Researcher: The target is an ACB domain-containing protein from Streptomyces: MSVGLDNPEFAQAAENIKRLTDTPDTDTRLKLYAYFQQAIIGDASTHAPAGTLDFAAKAKWHAWNEVRGMDQSEATLKYIELAKAVLQR

The starting nanobody, numbered sequentially along its chain, is: QVQLVESGGGLVQAGGSLRLSCAASGFTSSPIVFYWYRQAPGKEREWVAAIPVERGTTRYADSVKGRFTISRDNAKNTVYLQMNSLKPEDTAVYYCNVAADSEDFLISMYWGQGTQVTVSA

The predicted pose of the binder on its target:
């Protein structure tokens, strides 16, 4: 199975999500981010970002790290599933 | 704001080589991964190659493995596609694409306008 943007359904879902005028809540956006990164790259880095004031970067890393170990094909499907649920609101 | 400009396309005989470039500028956030896609007349756009910015391995479509190499120059924010052993089936418009992080935690996708590659028998 194709992973990440190699998958046309994943790629289309990502474009559709970005075009939303009524964006989902922060928790949902972080889950979409985490699945996207896991699908594209795999596991987060082993260390959280340094620096005490970059809260967005830390939130992104923590969300991504929570899906550590999920293979890229599963992350691809999870992204598509969540994106479809958001788009159907 | 974000601009992707492809160059390096042209007419080449089968067996020949071309090197495509994609110059990227205007980012306010971090690019995550760069892609090359291609679209032949009358066909759907298809993925060709991927290069992650930070970590990960380059990836290739089966039809181009061993012949094409994607690479990147961080200093110039430029992505390349070295295409060797070209075949008539490689004839297409080649597009650069980037997925980039944004402040709203949503991924933004940007496309270049494409560069034509024509491979004659």
């Amino acid at each position: 199975m194709s992973v990440g943007l190699d998958n046309p359904e994943f790629a289309q879902a990502a474009e559709n999500i970005k075009r939303l005028t009524d964006t989902p809540d922060t928790d949902t956006r972080l889950k979409l981010y985490a699945y996207f990164q896991q699908a594209i790259i795999g596991d987060a880095s082993t260390h959280a970002p340094a620096g005490t004031l970059d809260f967005a970067a830390k939130a992104k890393w923590h969300a991504w790290n929570e899906v550590r170990g999920m293979d890229q094909s599963e992350a691809t499907l999870k992204y598509i599933e969540l994106a479809k649920a958001v788009l159907q609101r | 704001q974000v601009q992707l400009v492809e160059s390096g396309g042209g007419l080449v005989q089968a067996g020949g080589s071309l090197r495509l470039s994609c110059a990227a500028s205007g980012f306010t956030s971090s690019p995550i991964v760069f892609y090359w896609y291609r679209q032949a007349p009358g066909k759907e756009r298809e993925w060709v190659a991927a290069i992650p910015v930070e970590r990960g391995t380059t990836r290739y479509a089966d039809s181009v493995k061993g012949r094409f190499t994607i690479s990147r120059d961080n200093a110039k924010n430029t992505v390349y596609l070295q295409m060797n052993s070209l075949k008539p089936e490689d004839t297409a418009v080649y597009y650069c694409n980037v997925a980039a992080d944004s402040e709203d935690f949503l991924i933004s996708m940007y496309w270049g306008q494409g560069t034509q590659v024509t491979v004659s028998a």

Modeller: All structures and binding effects here come from computation rather than measurement.

Researcher: What does leucine in place of Ser102, in the binder's CDR3, do?

Modeller: Predicted affinity falls. Serine's backbone hydrogen-bonds to the target's Lys60, which leucine hardly reaches. The binder's Asp104 also loses its salt bridge to target Lys18, despite new contacts at binder Met109. The bulkier side chain may unsettle the loop.

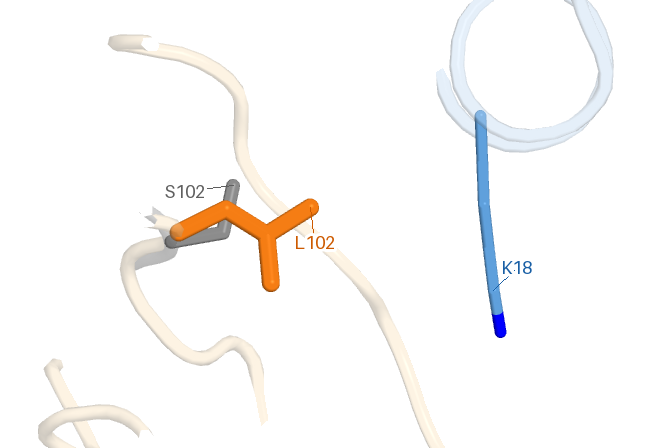
Leucine in place of Ser102 near target Lys18, with the old side chain gray, the new one orange and target residues blue. In every panel, a dashed line is a polar contact in that particular model; a bond that most other predictions lack is treated as absent in the text.

Researcher: And proline in place of Ile107, also in CDR3?

Modeller: This variant is a better predicted binder and becomes the incumbent. Isoleucine lies against the target's Tyr33 and Phe36. Proline keeps only Phe36, but neighbouring binder Leu106 now reaches target Leu32. Proline restricts the backbone, so it may hold the loop in a shape that fits.

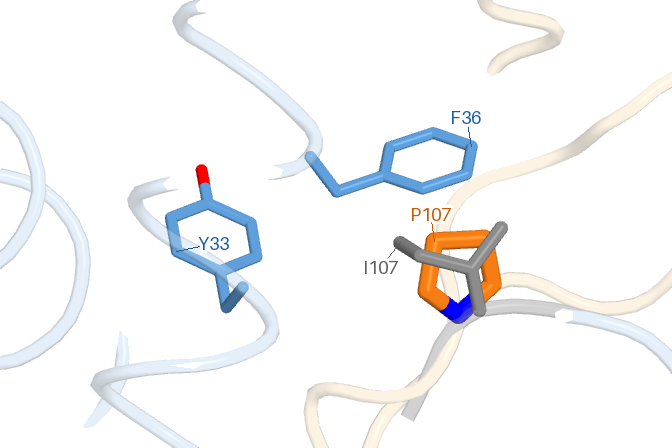
Proline in place of Ile107, with target Tyr33 and Phe36.

Researcher: With Pro107 kept, what about aspartate in place of Glu103 and phenylalanine in place of Met109, both in CDR3?

Modeller: Predicted affinity rises, and both edits carry forward. Glu103 has no lasting partner, whereas aspartate forms a salt bridge with target Lys60. Methionine touches the target's Leu5 and Glu15, while phenylalanine rests against the helix at Ala14 and Glu15. Either edit could outweigh the hydrogen bonds lost between binder tyrosines and that Leu5's backbone.

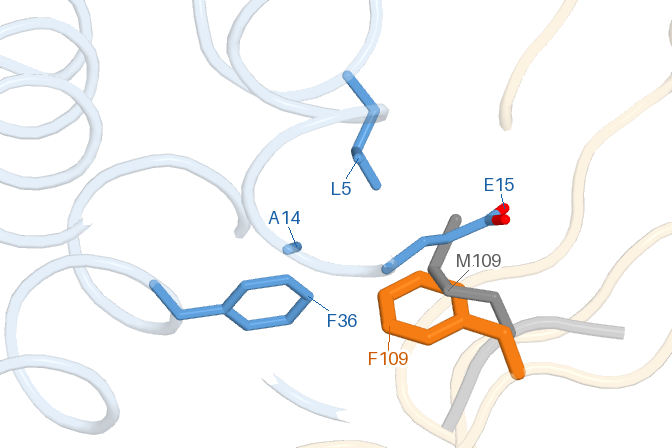
Phenylalanine in place of Met109, with target Leu5, Ala14, Glu15 and Phe36.

Researcher: How does alanine in place of Pro52, in CDR2, fare?

Modeller: It scores above the incumbent and replaces it. Proline only grazes target Ile40, while alanine sits against target Leu5. The binder's Glu54 and Arg55 gain contacts with target Ile41, and its framework Trp47 meets target Pro8. A smaller, less constrained residue probably lets CDR2 settle closer.

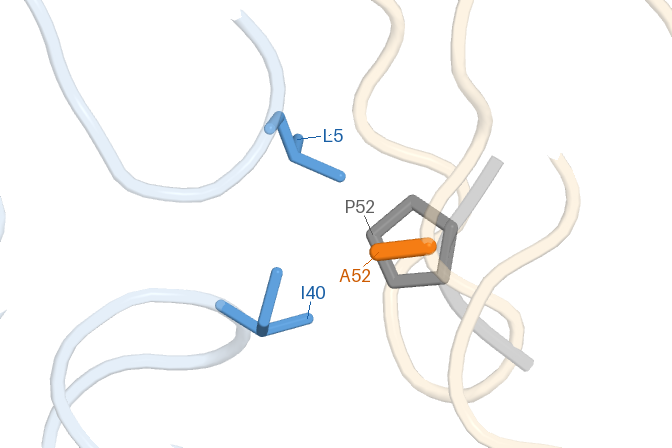
Alanine in place of Pro52, with target Leu5 and Ile40.

Researcher: What about leucine in place of Ile32, in CDR1, with isoleucine in place of Pro107?

Modeller: Predicted affinity decreases sharply. Both positions touch target Phe36 before and after. However, binder Leu106 loses target Leu32 and its backbone hydrogen bond to target Lys18, and binder Arg55 loses its bond to target Ile41. Hydrophobic replacements seem able to disturb their neighbours, though this pair alone cannot apportion the blame.

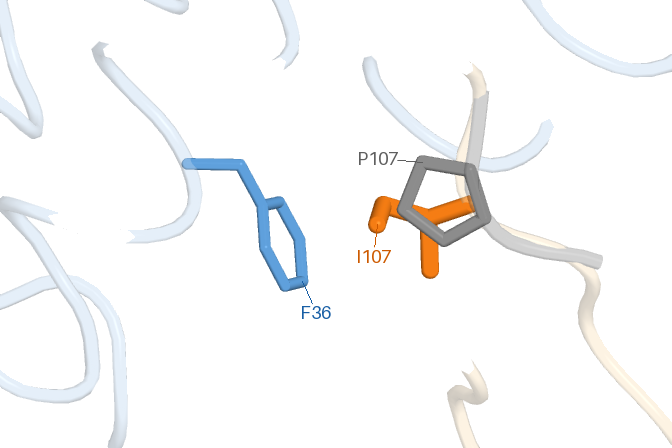
Isoleucine in place of Pro107, with target Phe36.

Researcher: And tyrosine in place of Arg55, in CDR2, with glutamate in place of Asp104, in CDR3?

Modeller: That is a much poorer predicted binder. Arginine hydrogen-bonds to the backbone of the target's Ile41 and Asp43, while tyrosine merely leans on Ile41. Glutamate preserves aspartate's salt bridge to target Lys18 and backbone bond to target Arg29, although binder Leu106 loses its bond to that lysine. Losing arginine's hydrogen bonds is a plausible cause, but the longer acid could contribute.

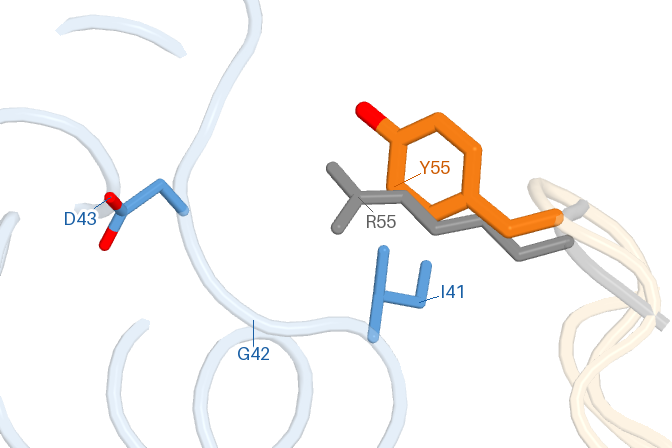
Tyrosine in place of Arg55, with target Ile41, Gly42 and Asp43.

Researcher: What happens with aspartate in place of Phe109?

Modeller: Predicted affinity falls steeply, and no reliable binding arrangement emerges. Phenylalanine covers the target's Ala14 and Glu15. Aspartate would remove that hydrophobic cover and put a negative charge near the glutamate, both likely unfavorable.

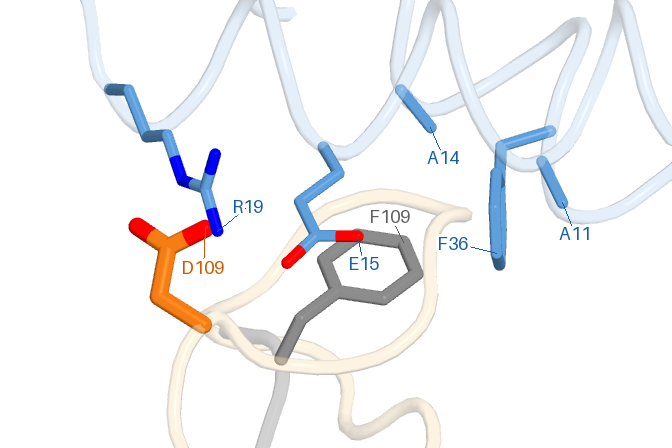
Aspartate in place of Phe109, overlaid on the earlier design's pose, with target Ala11, Ala14, Glu15, Arg19 and Phe36.

Researcher: Take asparagine in place of Ser102 and serine in place of Phe105, both in CDR3.

Modeller: The pair scores far below the incumbent. Asparagine retains the backbone bond to target Lys60. Phenylalanine nestles among the target's Arg29, Leu30, Tyr33, Ala56 and Lys60, whereas serine reaches only Arg29 and Tyr33. Leaving that pocket underfilled probably hurts, though the edit is not isolated.

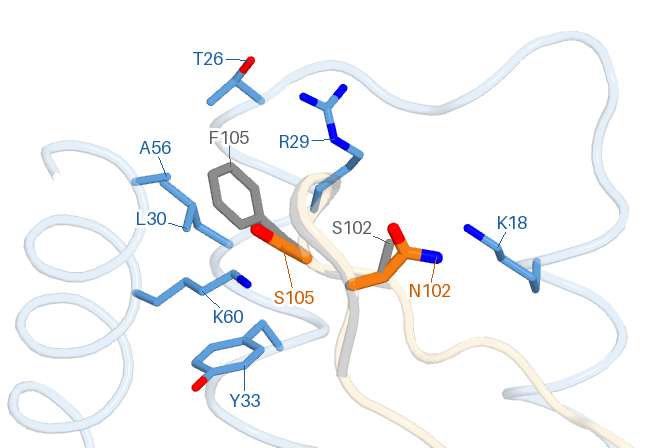
Serine in place of Phe105 and asparagine in place of Ser102, with target Lys18, Arg29, Leu30, Tyr33, Ala56 and Lys60 among the residues drawn.

Researcher: What of phenylalanine in place of Ile51, in CDR2?

Modeller: Predicted affinity is essentially unchanged, so the incumbent stays. Either residue only brushes target Leu5, which suggests the extra bulk has little to engage.

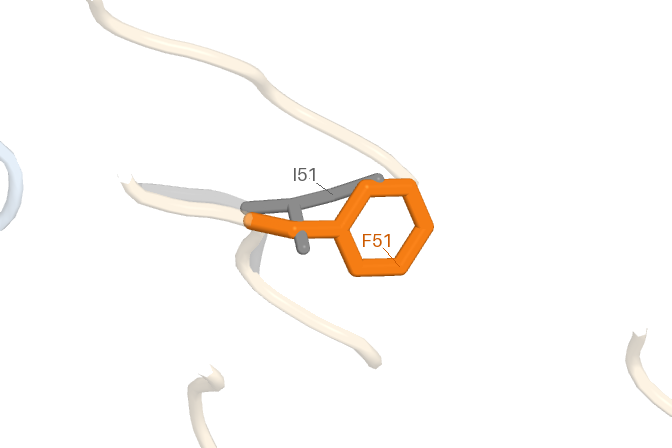
Phenylalanine in place of Ile51, with no target residue close enough to draw.

Researcher: And methionine in place of Ile32 with leucine in place of Ala52?

Modeller: Together they make a far poorer predicted binder. Methionine scarcely meets target Phe36, against which isoleucine rests. Leucine contacts target Ile41 instead of Leu5, while binder Glu54 and Thr57 lose their respective contacts with those residues. Looser CDR1 packing, a crowded CDR2 or both could be responsible.

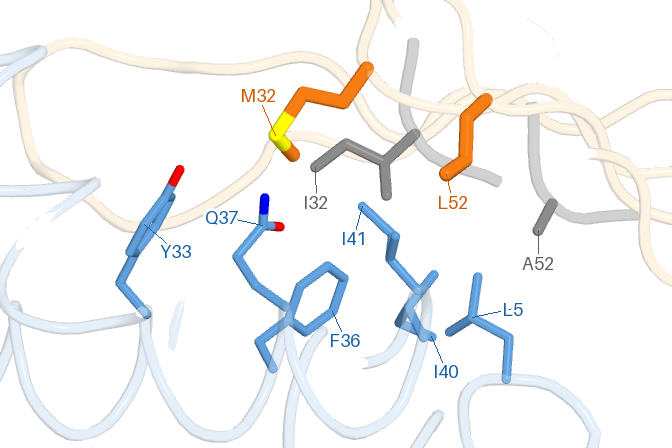
Methionine in place of Ile32 and leucine in place of Ala52, with target Leu5, Tyr33, Phe36, Gln37, Ile40 and Ile41.

Researcher: How about aspartate in place of Leu106, in CDR3?

Modeller: Predicted affinity decreases greatly, and the complex cannot be placed with confidence. Leucine tucks against the target's Ile17, Arg29 and Leu32, with its backbone bonded to Lys18. Despite the positive residues nearby, this spot seems to need a fitted hydrophobic side chain, and burying a charge is costly.

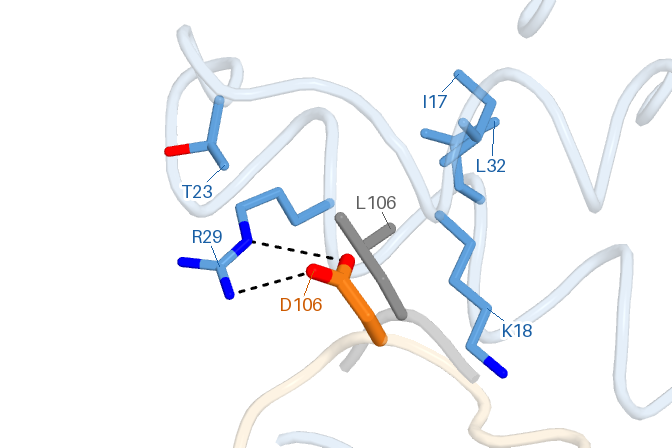
Aspartate in place of Leu106, with target Ile17, Lys18, Thr23, Arg29 and Leu32.

Researcher: What does alanine in place of Phe109 do?

Modeller: It scores far below the incumbent, with no dependable pose. A methyl group can hardly cover target Ala14 and Glu15 as the ring does. Since alanine is neutral, lost packing may also explain much of the aspartate result here.

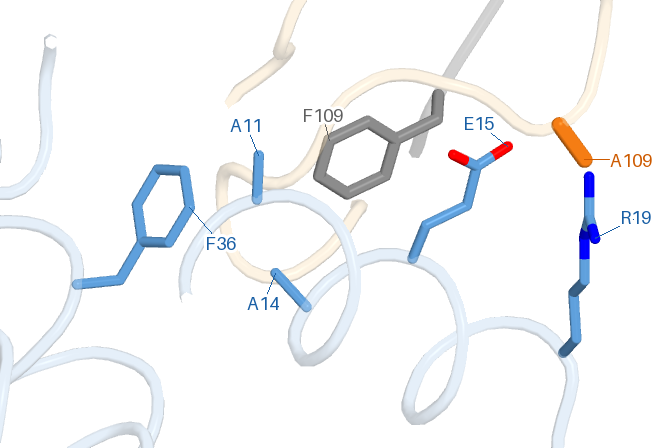
Alanine in place of Phe109, overlaid on the earlier design's pose, with target Ala11, Ala14, Glu15, Arg19 and Phe36.

Researcher: And arginine in place of Thr57, in CDR2, with leucine in place of Phe109?

Modeller: Predicted affinity falls a long way. Arginine trades threonine's contact with target Leu5 for a hydrogen bond to the backbone of target Asp43. Leucine touches the target's Leu5 and Phe36 instead of Ala14 and Glu15, and binder Ser108 loses its bond to target Lys18. The new contacts apparently fail to compensate, and either edit may be responsible.

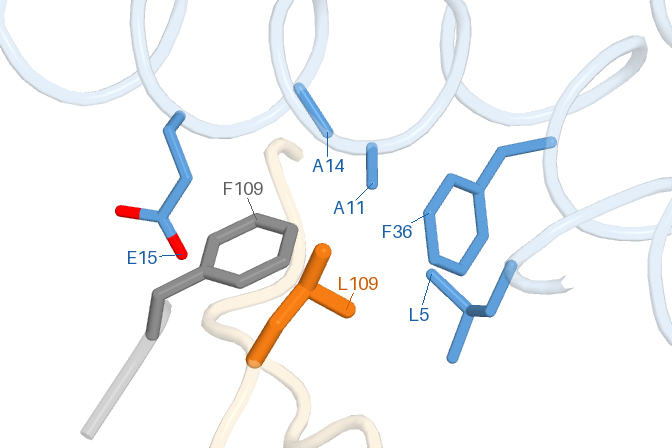
Leucine in place of Phe109, with target Leu5, Ala11, Ala14, Glu15 and Phe36.

Researcher: What about alanine in place of Ser102?

Modeller: It scores about level with the incumbent, which stays. The bond to target Lys60 comes from the backbone, and alanine keeps it. Serine's hydroxyl therefore looks dispensable, and leucine's earlier cost probably reflects size or shape.

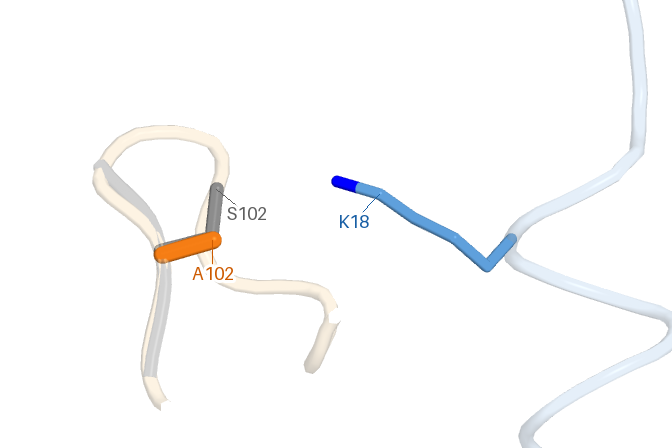
Alanine in place of Ser102, with target Lys18.

Researcher: And isoleucine in place of Pro107, by itself?

Modeller: Predicted affinity decreases. Both residues touch target Phe36, but binder Leu106 again loses target Leu32 and its backbone bond to target Lys18. This supports the idea that proline positions its neighbour. The drop is smaller than when leucine also replaces Ile32, so that edit probably adds its own cost.

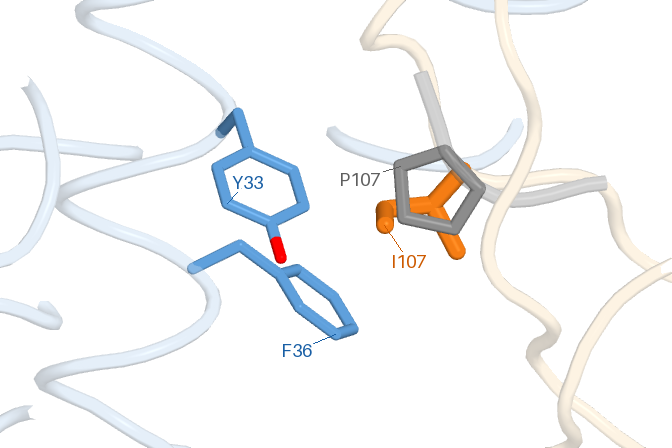
Isoleucine in place of Pro107, with target Tyr33 and Phe36.

Researcher: What about tyrosine in place of both Arg59, in CDR2, and Leu106?

Modeller: The variant is a much poorer predicted binder, and its placement is too uncertain to read contacts from. In the incumbent, arginine lies against the target's Leu5 and Asp6 and forms a salt bridge with Asp6, which tyrosine cannot do. Tyrosine may also be too large for leucine's niche by target Ile17 and Leu32. The effects cannot be separated.

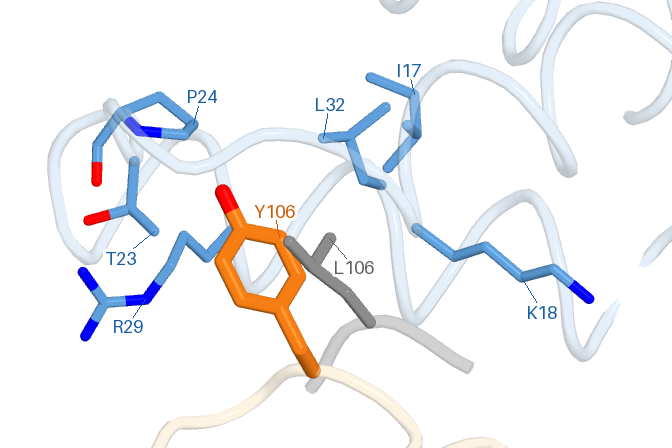
Tyrosine in place of Leu106, with target Ile17, Lys18, Thr23, Pro24, Arg29 and Leu32.

Researcher: Which design is best overall?

Modeller: The incumbent, carrying Ala52, Asp103, Pro107 and Phe109, is a far better predicted binder than the start, with a confidently modelled interface: QVQLVESGGGLVQAGGSLRLSCAASGFTSSPIVFYWYRQAPGKEREWVAAIAVERGTTRYADSVKGRFTISRDNAKNTVYLQMNSLKPEDTAVYYCNVAADSDDFLPSFYWGQGTQVTVSA

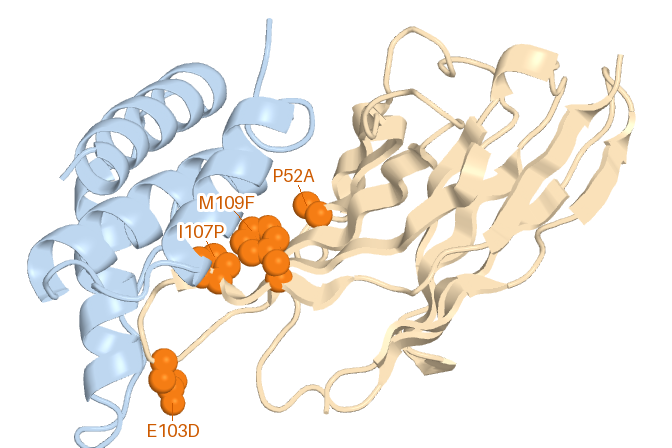
The whole final complex, with the target pale blue, the binder pale orange and side chains that differ from the start as orange spheres.

Researcher: What does this target want from a binder?

Modeller: The predictions favor a hydrophobic CDR3 laid against the target's helices. That means an aromatic ring at binder position 105 for the pocket by target Leu30 and Tyr33, leucine at 106 against target Ile17 and Leu32, proline at 107 against target Phe36, and phenylalanine at 109 over target Ala14 and Glu15.

Polar contacts border that core. The binder's Asp101 and Asp104 pair with target Lys60 and Lys18 respectively, while Asp103's salt bridge does not persist in the final model. Binder Arg55 bonds to the target backbone at Ile41 and Asp43, and binder Arg59 pairs with target Asp6. The predictions also favor small residues at binder positions 52 and 102 and isoleucine at 32, although the evidence for the arginines and Ile32 comes from paired edits.

They disfavor acidic residues at binder positions 106 and 109, shrinking either phenylalanine, and giving up Pro107.